# Fitting an antibody to a charged face of a DUF6894 protein

How does an antibody grip a surface where acids, bases and greasy side chains sit side by side? Burying a charge costs it its water, so the binder must offer polar partners while still packing closely. That is the problem posed by this site on a DUF6894 domain-containing protein from the Rhizobium/Agrobacterium group.

The target sequence: MPHFYFHLATNGVVERDAEGIAFDTLEAAKLDAESSLFEMASEALARGKKPDVRSIDITDSAGTILAKVVLDQAG

The starting antibody Fv: VH: EVQLVESGGGLVKPGGSLRLSCAASGFTFSLYEMNWVRQAPGKGLEWVGRIDSKSNGGPTDYAAPVKGRFTISRDDSKNTLYLQMNSLKSEDTAVYYCTTEMYNKFRRTYESYWGQGTLVTVSS VL: QSVLTQPPSVSGAPGQRVTISCTGSSSNIGGGFDVYWYQQLPGTAPKLIIYGNKPGSSGVPDRFSASKSGPSASLAITGLQAEDEADYYCQSVDLSLGLGEVFGTGTKVTVL

Predicted complex (target, then binder):
């Protein structure tokens, strides 16, 4: 089962994922990344906080970018 | 591994000043809002204030009892959060914690991280 | 009101259910914001155990649960165990404080 690495990006600052997550396919990894971004935005609003514009770069273990996932604007 | 380590606590006279530091490691410090929370001995938790990430402009917010006397700042190049405390009063005596929250993508939940705290005693 | 009100203590025998109330106002819990629950074991920093209805860290037993209604919230511990003996704090944001944070007064849980 391949590992996918989810690197969190905000305004050009990237927080790298050294651990990775196993998924059967890139499409499963993309859906998980989308769900994670939605959860971050929903929790910010529930706390009365300003949501950040964030994205996730999905890479393999060598750092090759396989997909970029962004949170669409609400509304 | 995420770690937060407070330092700079000690004994200070009323009206004095003290600067606390919180050294952060194991995460990209600049992305996260940081908070100060205090706990007087034998008492409950009290929020002191926060500083947002630089990506959100770095605004600060303070609890009413400390507004105008305390200043929160951060140095992202040193991964360090600061609390400057001026015009200290006996009611400021407390253990001071720095804390943050991070989304854990494996568990799909936010997790909080706290330092061990540093004791400030304001006494004549 | 700048705090959330909790009972000073609750107690139960092992295996029992205890609940901890957290009463706020329309400017905080009643405004629809999530309620955070912290556990503080003696001599340690607080630990987020639940926010909203979700566990706040790994290893939080599913016997911890939370709910809210209007300006009030409740933490429930079922199957009470000796290791649950701790201080518990609720927390929310408050509109009248410019979305500043407010903690509850704290509740000591004693296991008999």
């Amino acid at each position: 089962m391949p590992h996918f690495y989810f690197h969190l990006a905000t305004n050009g600052v990237v927080e790298r994922d050294a651990e990775g997550i196993a998924f059967d396919t890139l499409e499963a990894a993309k859906l998980d990344a989308e769900s994670s971004l939605f959860e971050m935005a929903s929790e910010a609003l529930a706390r009365g906080k300003k949501p950040d514009v964030r994205s996730i770069d999905i890479t393999d273990s060598a750092g090759t970018i396989l997909a970029k996932v962004v949170l669409d604007q609400a509304g | 591994e995420v770690q937060l380590v407070e330092s700079g606590g000690g004994l200070v006279k009323p009206g004095g000043s003290l600067r606390l530091s919180c050294a952060a490691s194991g995460f990209t410090f600049s992305l996260y809002e940081m908070n100060w929370v205090r706990q007087a001995p034998g008492k409950g938790l009290e929020w002191v204030g926060r500083i947002d990430s630089k990506s959100n402009g770095g605004p600060t917010d303070y609890a009413a009892p400390v507004k105008g006397r305390f200043t929160i700042s951060r140095d992202d190049s040193k991964n360090t959060l600061y609390l400057q405390m001026n015009s200290l009063k006996s009611e400021d005596t407390a253990v001071y914690y720095c804390t943050t929250e991070m989304y854990n993508k494996f568990r799909r939940t936010y997790e909080s991280y706290w330092g061990q705290g540093t004791l400030v005693t304001v006494s004549s | 009101q700048s705090v959330l009100t909790q009972p000073p203590s609750v107690s139960g025998a092992p295996g029992q259910r205890v609940t901890i109330s957290c009463t706020g106002s329309s400017s905080n819990i009643g405004g629809g914001f999530d309620v955070y629950w912290y556990q503080q074991l003696p001599g340690t920093a607080p630990k987020l155990i639940i926010y909203g209805n979700k566990p706040g860290s790994s290893g939080v037993p599913d016997r911890f649960s939370a709910s809210k209604s209007g300006p009030s919230a409740s933490l429930a511990i079922t199957g009470l165990q000796a290791e649950d003996e701790a201080d518990y704090y609720c927390q929310s944001v408050d509109l009248s404080l410019g979305l500043g944070e407010v903690f509850g007064t704290g509740t000591k849980v004693t296991v008999l």

Every structure and binding effect here is computed, and none is measured. Antibody residues carry H: or L: for the heavy or light chain and are numbered sequentially along each; target residues have no prefix. Each round mutates the parent, the best design so far, and is compared with it.

## Along the target's helical face

Round 1 tries L:Y36→V, and predicted affinity is lower. In the parent, this CDR-L1 tyrosine packs against R47 and hydrogen-bonds to it. The variant has no reliable pose, but short, nonpolar valine plausibly fails at both jobs.

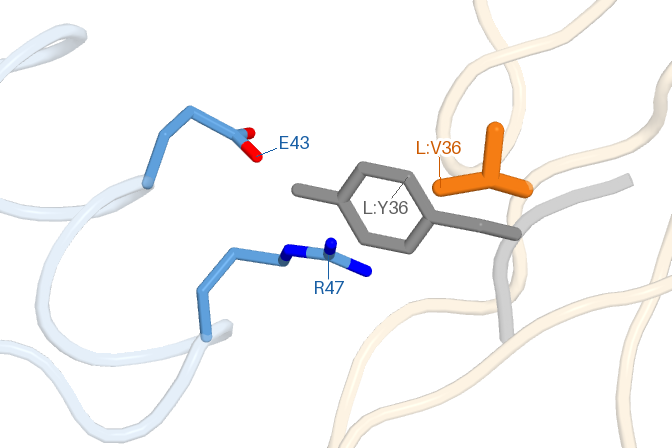
L:Y36→V near E43 and R47, with the old side chain in gray, the new one in orange and target residues in blue. Each close-up shows one of several predicted models, with close polar atoms joined by dashes; the text counts only contacts that most of the models share.

With H:N56→H + H:R108→N in round 2, predicted binding is about the same. Histidine keeps the CDR-H2 hydrogen bond to D52 and adds packing. In CDR-H3, asparagine replaces a salt bridge to D32 and a hydrogen bond to S35 with hydrogen bonds to D32 and S36. Elsewhere, H:T28 loses its backbone bond to E15 and H:Y110 its bond to M40, while L:Y51 gains one to E39. The changes may cancel, and the parent stays.

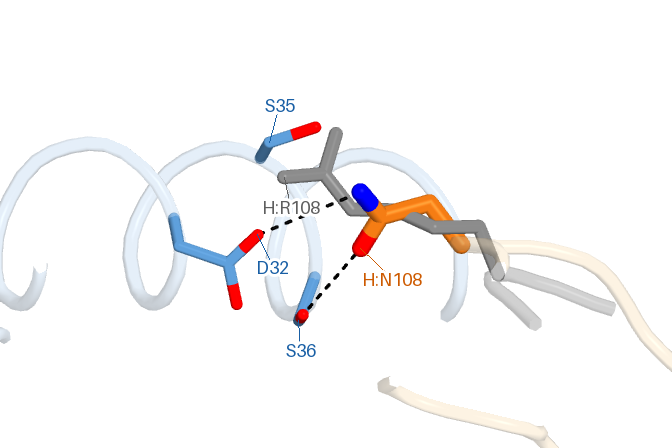
H:R108→N beside D32, S35 and S36.

Round 3, H:Y103→Q + L:E101→Y, is less likely to bind, by the model. It removes a CDR-H3 ring lying across S36, E39 and M40, along with a CDR-L3 salt bridge to R47. Either loss could matter, and the variant's placement is too uncertain to say more.

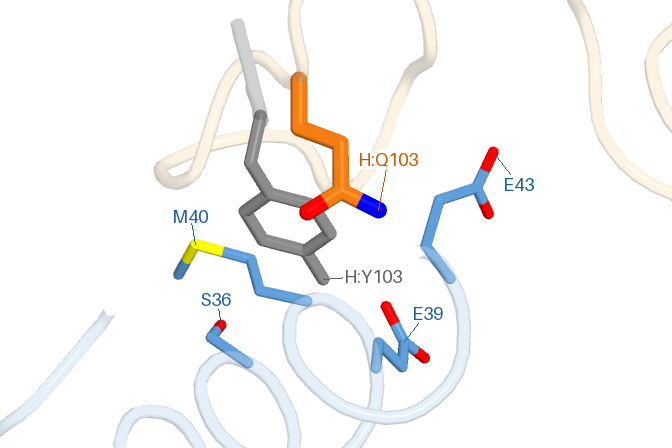
H:Y103→Q with S36, E39, M40 and E43.

L:Y51→V leaves predicted affinity essentially unchanged in round 4. This framework tyrosine packs on E43, whereas valine makes no lasting contact. The ring seems dispensable, though new packing of H:R108 on E39 may compensate. The mutation is not kept.

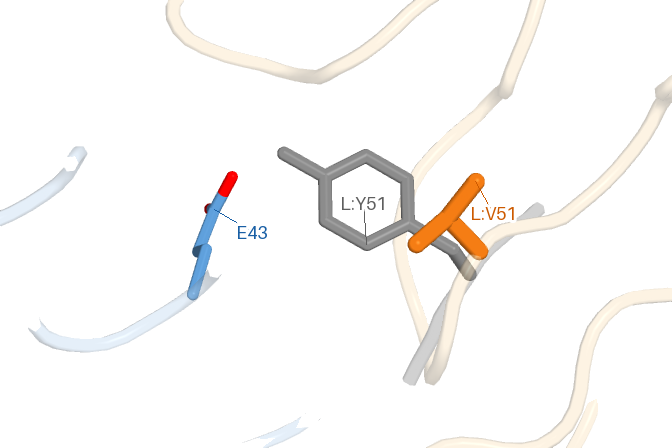
L:Y51→V next to E43.

In round 5, H:Y32→V + H:Y103→E is predicted to bind worse. H:Y32, in CDR-H1, normally packs on E15 and hydrogen-bonds to it. Valine cannot make that bond, and glutamate at H:103 would put an acid near E39. Both are plausible causes, with no dependable pose to separate them.

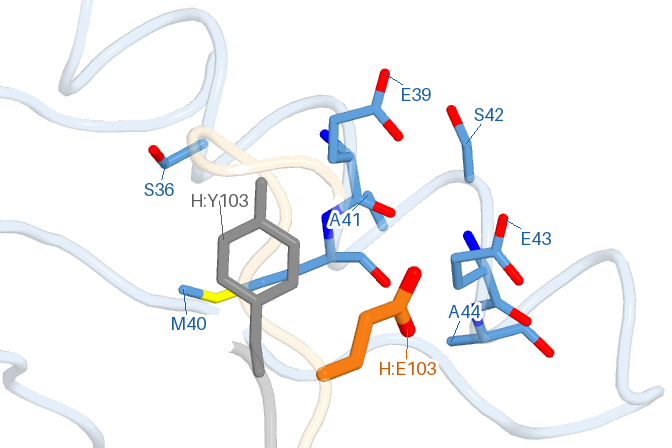
H:Y103→E laid onto the parent's pose, with S36 and the stretch from E39 to A44.

Predicted affinity falls with L:Y51→F + L:E101→A in round 6. The first mutation strips the hydroxyl from the ring on E43, and the second removes an acid paired with R47. The model cannot place this variant with confidence, and the round cannot assign blame.

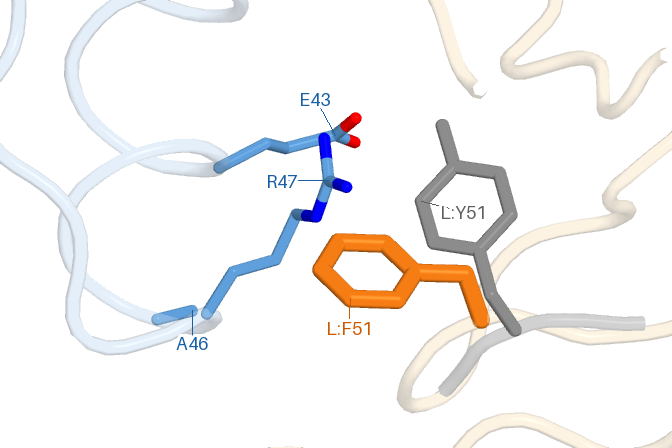
L:Y51→F near E43, A46 and R47.

## From the strand at E15 across to the helix

Round 7 makes H:T28→P, which is predicted to bind worse and finds no settled pose. This CDR-H1 threonine packs on E15 and bonds to it through the backbone. Proline has no backbone NH and restricts loop shape. Since round 2 loses that bond at no net cost, the restriction may be the larger problem.

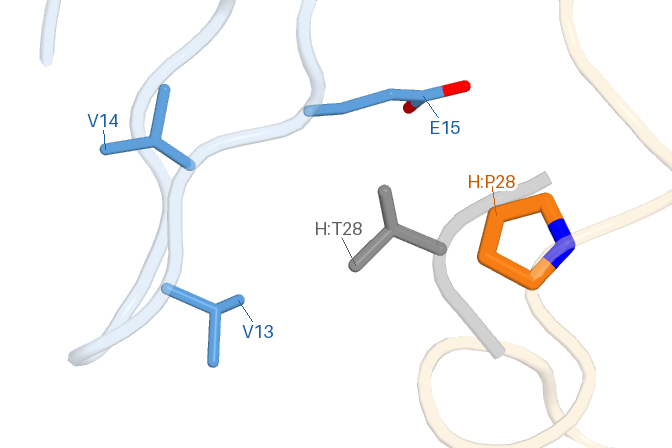
H:T28→P alongside V13, V14 and E15.

H:Y110→L, in round 8, is less likely to bind, by the model. The CDR-H3 tyrosine packs on M40 and E43 and hydrogen-bonds to the M40 backbone. The variant's pose is unresolved, but leucine's greasiness apparently cannot replace a long, flat ring with a polar tip.

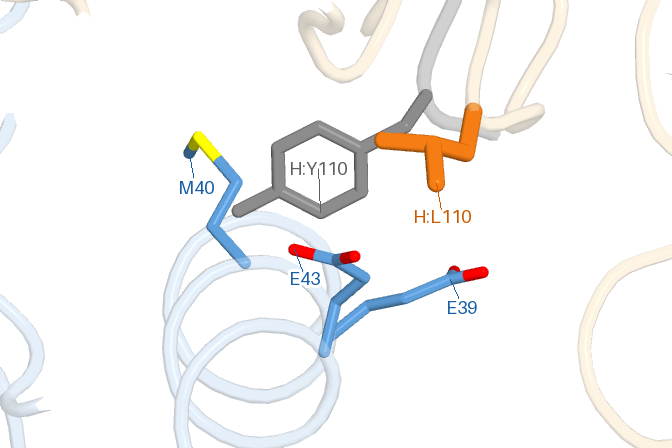
H:Y110→L with E39, M40 and E43.

For round 9, H:E101→W + L:Y36→Q gives lower predicted affinity and no trustworthy pose. Both original residues hold R47, the CDR-H3 glutamate by a salt bridge and the tyrosine by packing and hydrogen bonding. Disturbing this pocket is a likely cause, though the mutations' shares are unknown.

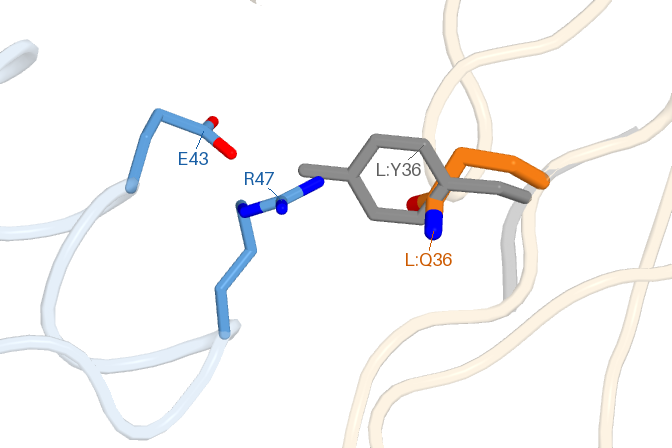
L:Y36→Q beside E43 and R47.

Round 10 tests L:Y51→F alone, and it is predicted to bind worse, again without a clear pose. It could therefore account for round 6 by itself. Valine also lacks the hydroxyl and is tolerated, so perhaps a large, wholly nonpolar ring sits badly against E43. The contacts do not settle it.

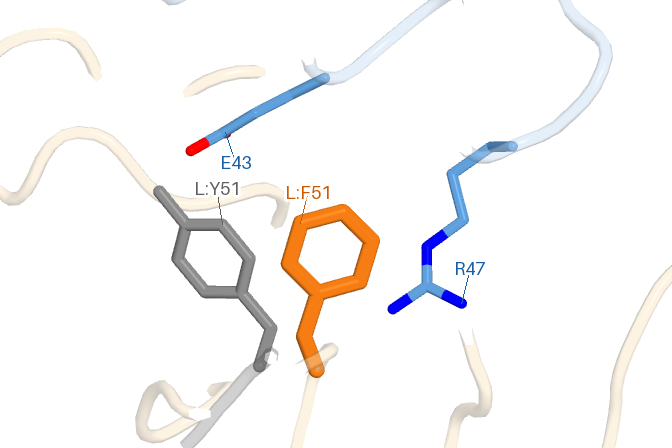
L:Y51→F with E43 and R47.

Predicted binding holds level in round 11, H:F106→M + L:Y51→T. Methionine in CDR-H3 keeps phenylalanine's packing on I21 but not on G20, and threonine only grazes E43. Neither ring appears essential, and the parent is still the starting design.

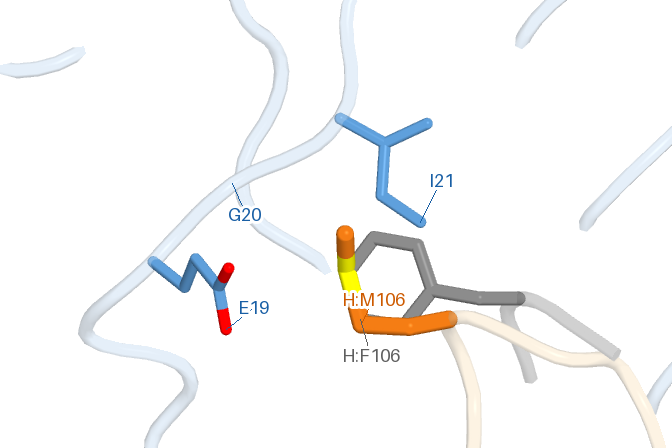
H:F106→M near E19, G20 and I21.

## Around E15, R47 and E43

Round 12 introduces H:Y32→R, and predicted affinity is far higher. Tyrosine's hydrogen bond and packing on E15 become a salt bridge, suggesting that this acid prefers a long, positive partner. The interface also shifts: L:D34 gains a backbone bond to R47, while H:E101 loses its bridge to R47 and H:N56 its bond to D52. This variant becomes the parent.

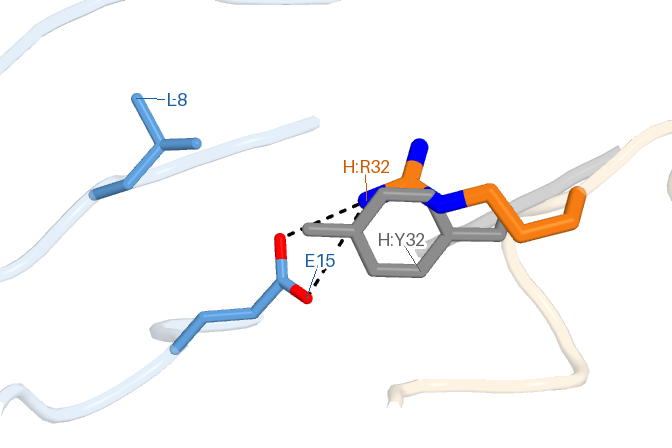
H:Y32→R with L8 and E15.

L:E101→D makes little difference to predicted binding in round 13. The glutamate now only brushes R47, and the shorter aspartate has no steady contact. H:E101 regains its bridge to R47 as L:Q91 loses a hydrogen bond there, so this arginine seems able to trade partners. The parent stays.

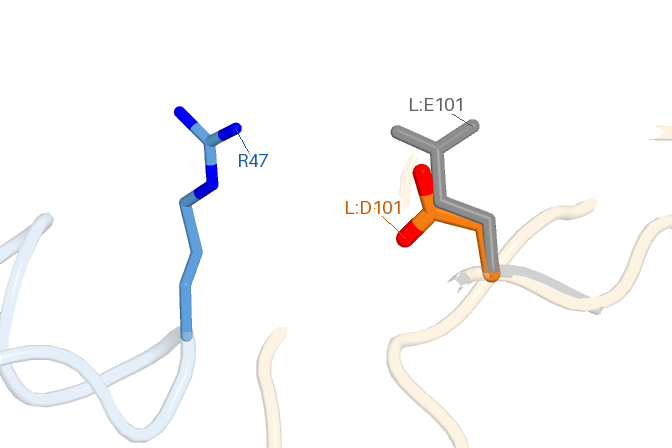
L:E101→D near R47.

Round 14, H:R32→N + L:Y51→R, is far less likely to bind, by the model, and has no credible pose. Asparagine gives up the E15 salt bridge, which round 12 suggests is costly. Arginine displaces a tyrosine that now hydrogen-bonds to E39 as well as packing on E43. Those acids might welcome it, but R47 is also close, and its own effect is not isolated.

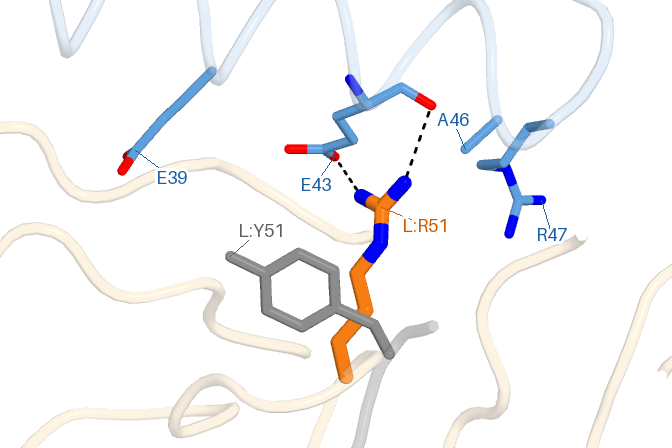
L:Y51→R among E39, E43, A46 and R47.

## The heavy-chain loops at F6, D32 and V13

H:K105→M + H:R108→K is predicted to bind better in round 15. In the parent, both CDR-H3 residues form salt bridges to D32, and H:K105 also packs on F6 and S36. Methionine keeps that packing without bringing a charge against F6, while the new lysine bridges to D32 and hydrogen-bonds to S36. This division of labor may explain the gain. Both mutations carry forward.

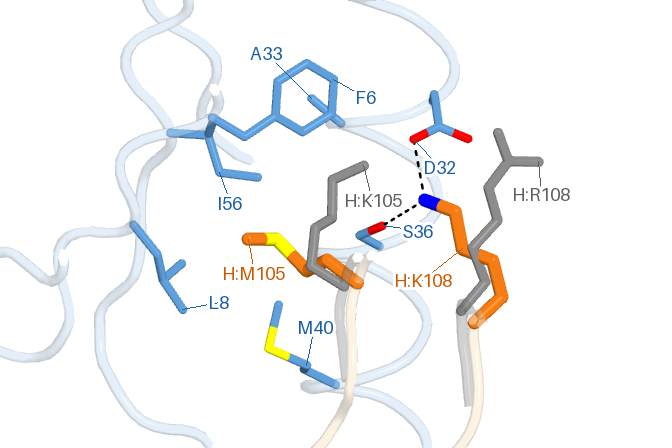
H:K105→M + H:R108→K among F6, L8, D32, A33, S36, M40 and I56.

In round 16, H:T28→E + H:F106→K raises predicted affinity. Threonine packs on and hydrogen-bonds to E15; glutamate packs on both V13 and E15, bonding to the latter through its backbone. Lysine gives up phenylalanine's packing on D17 and I21 and only skims E19 and I21. Elsewhere, H:R32 adds a salt bridge to D52, and H:E33 and H:N56 gain packing on K49 and K50. The benefit may be indirect, and neither mutation can claim it alone. Both are kept.

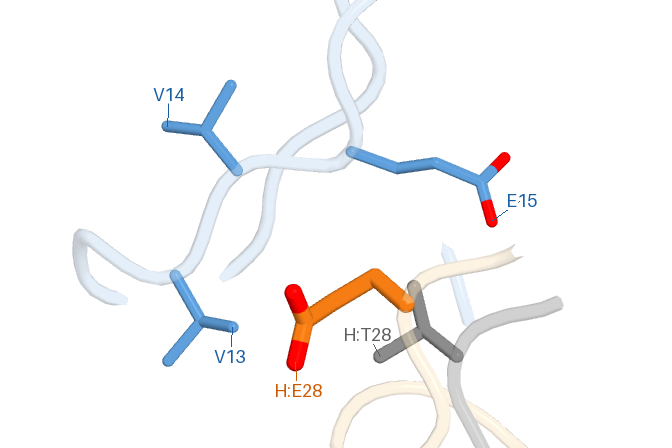
H:T28→E against V13, V14 and E15.

## What this target wants

The best design combines H:T28→E + H:Y32→R + H:K105→M + H:F106→K + H:R108→K. It is predicted to bind far better than the start, with a confidently modelled interface.

Its sequence: VH: EVQLVESGGGLVKPGGSLRLSCAASGFEFSLREMNWVRQAPGKGLEWVGRIDSKSNGGPTDYAAPVKGRFTISRDDSKNTLYLQMNSLKSEDTAVYYCTTEMYNMKRKTYESYWGQGTLVTVSS VL: QSVLTQPPSVSGAPGQRVTISCTGSSSNIGGGFDVYWYQQLPGTAPKLIIYGNKPGSSGVPDRFSASKSGPSASLAITGLQAEDEADYYCQSVDLSLGLGEVFGTGTKVTVL

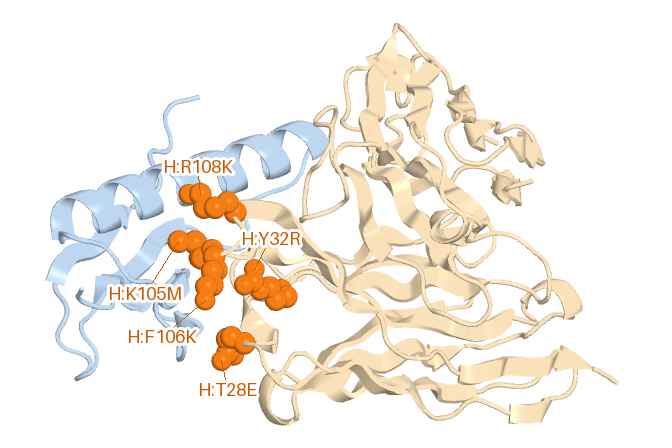
The final complex, with the target in pale blue, the binder in pale orange and side chains that differ from the start as orange spheres.

Most clearly, the predictions favor arginine at H:32, pairing with E15 and, in the final design, D52. They favor, as a pair, methionine at H:105 against the hydrophobic F6, L8 and I56 and lysine at H:108 for D32. Glutamate at H:28 and lysine at H:106 are likewise supported only together.

They also favor keeping tyrosine at L:36 against R47 and E43, and at H:110 over M40 and E43. The ring at H:103 and the acid at H:101, which pairs with R47, look worth keeping, though each is changed only alongside another mutation.

The model tolerates small residues at L:51 and aspartate at L:101. It disfavors proline at H:28, phenylalanine at L:51, and smaller aliphatic side chains in place of the tyrosines at L:36 and H:110.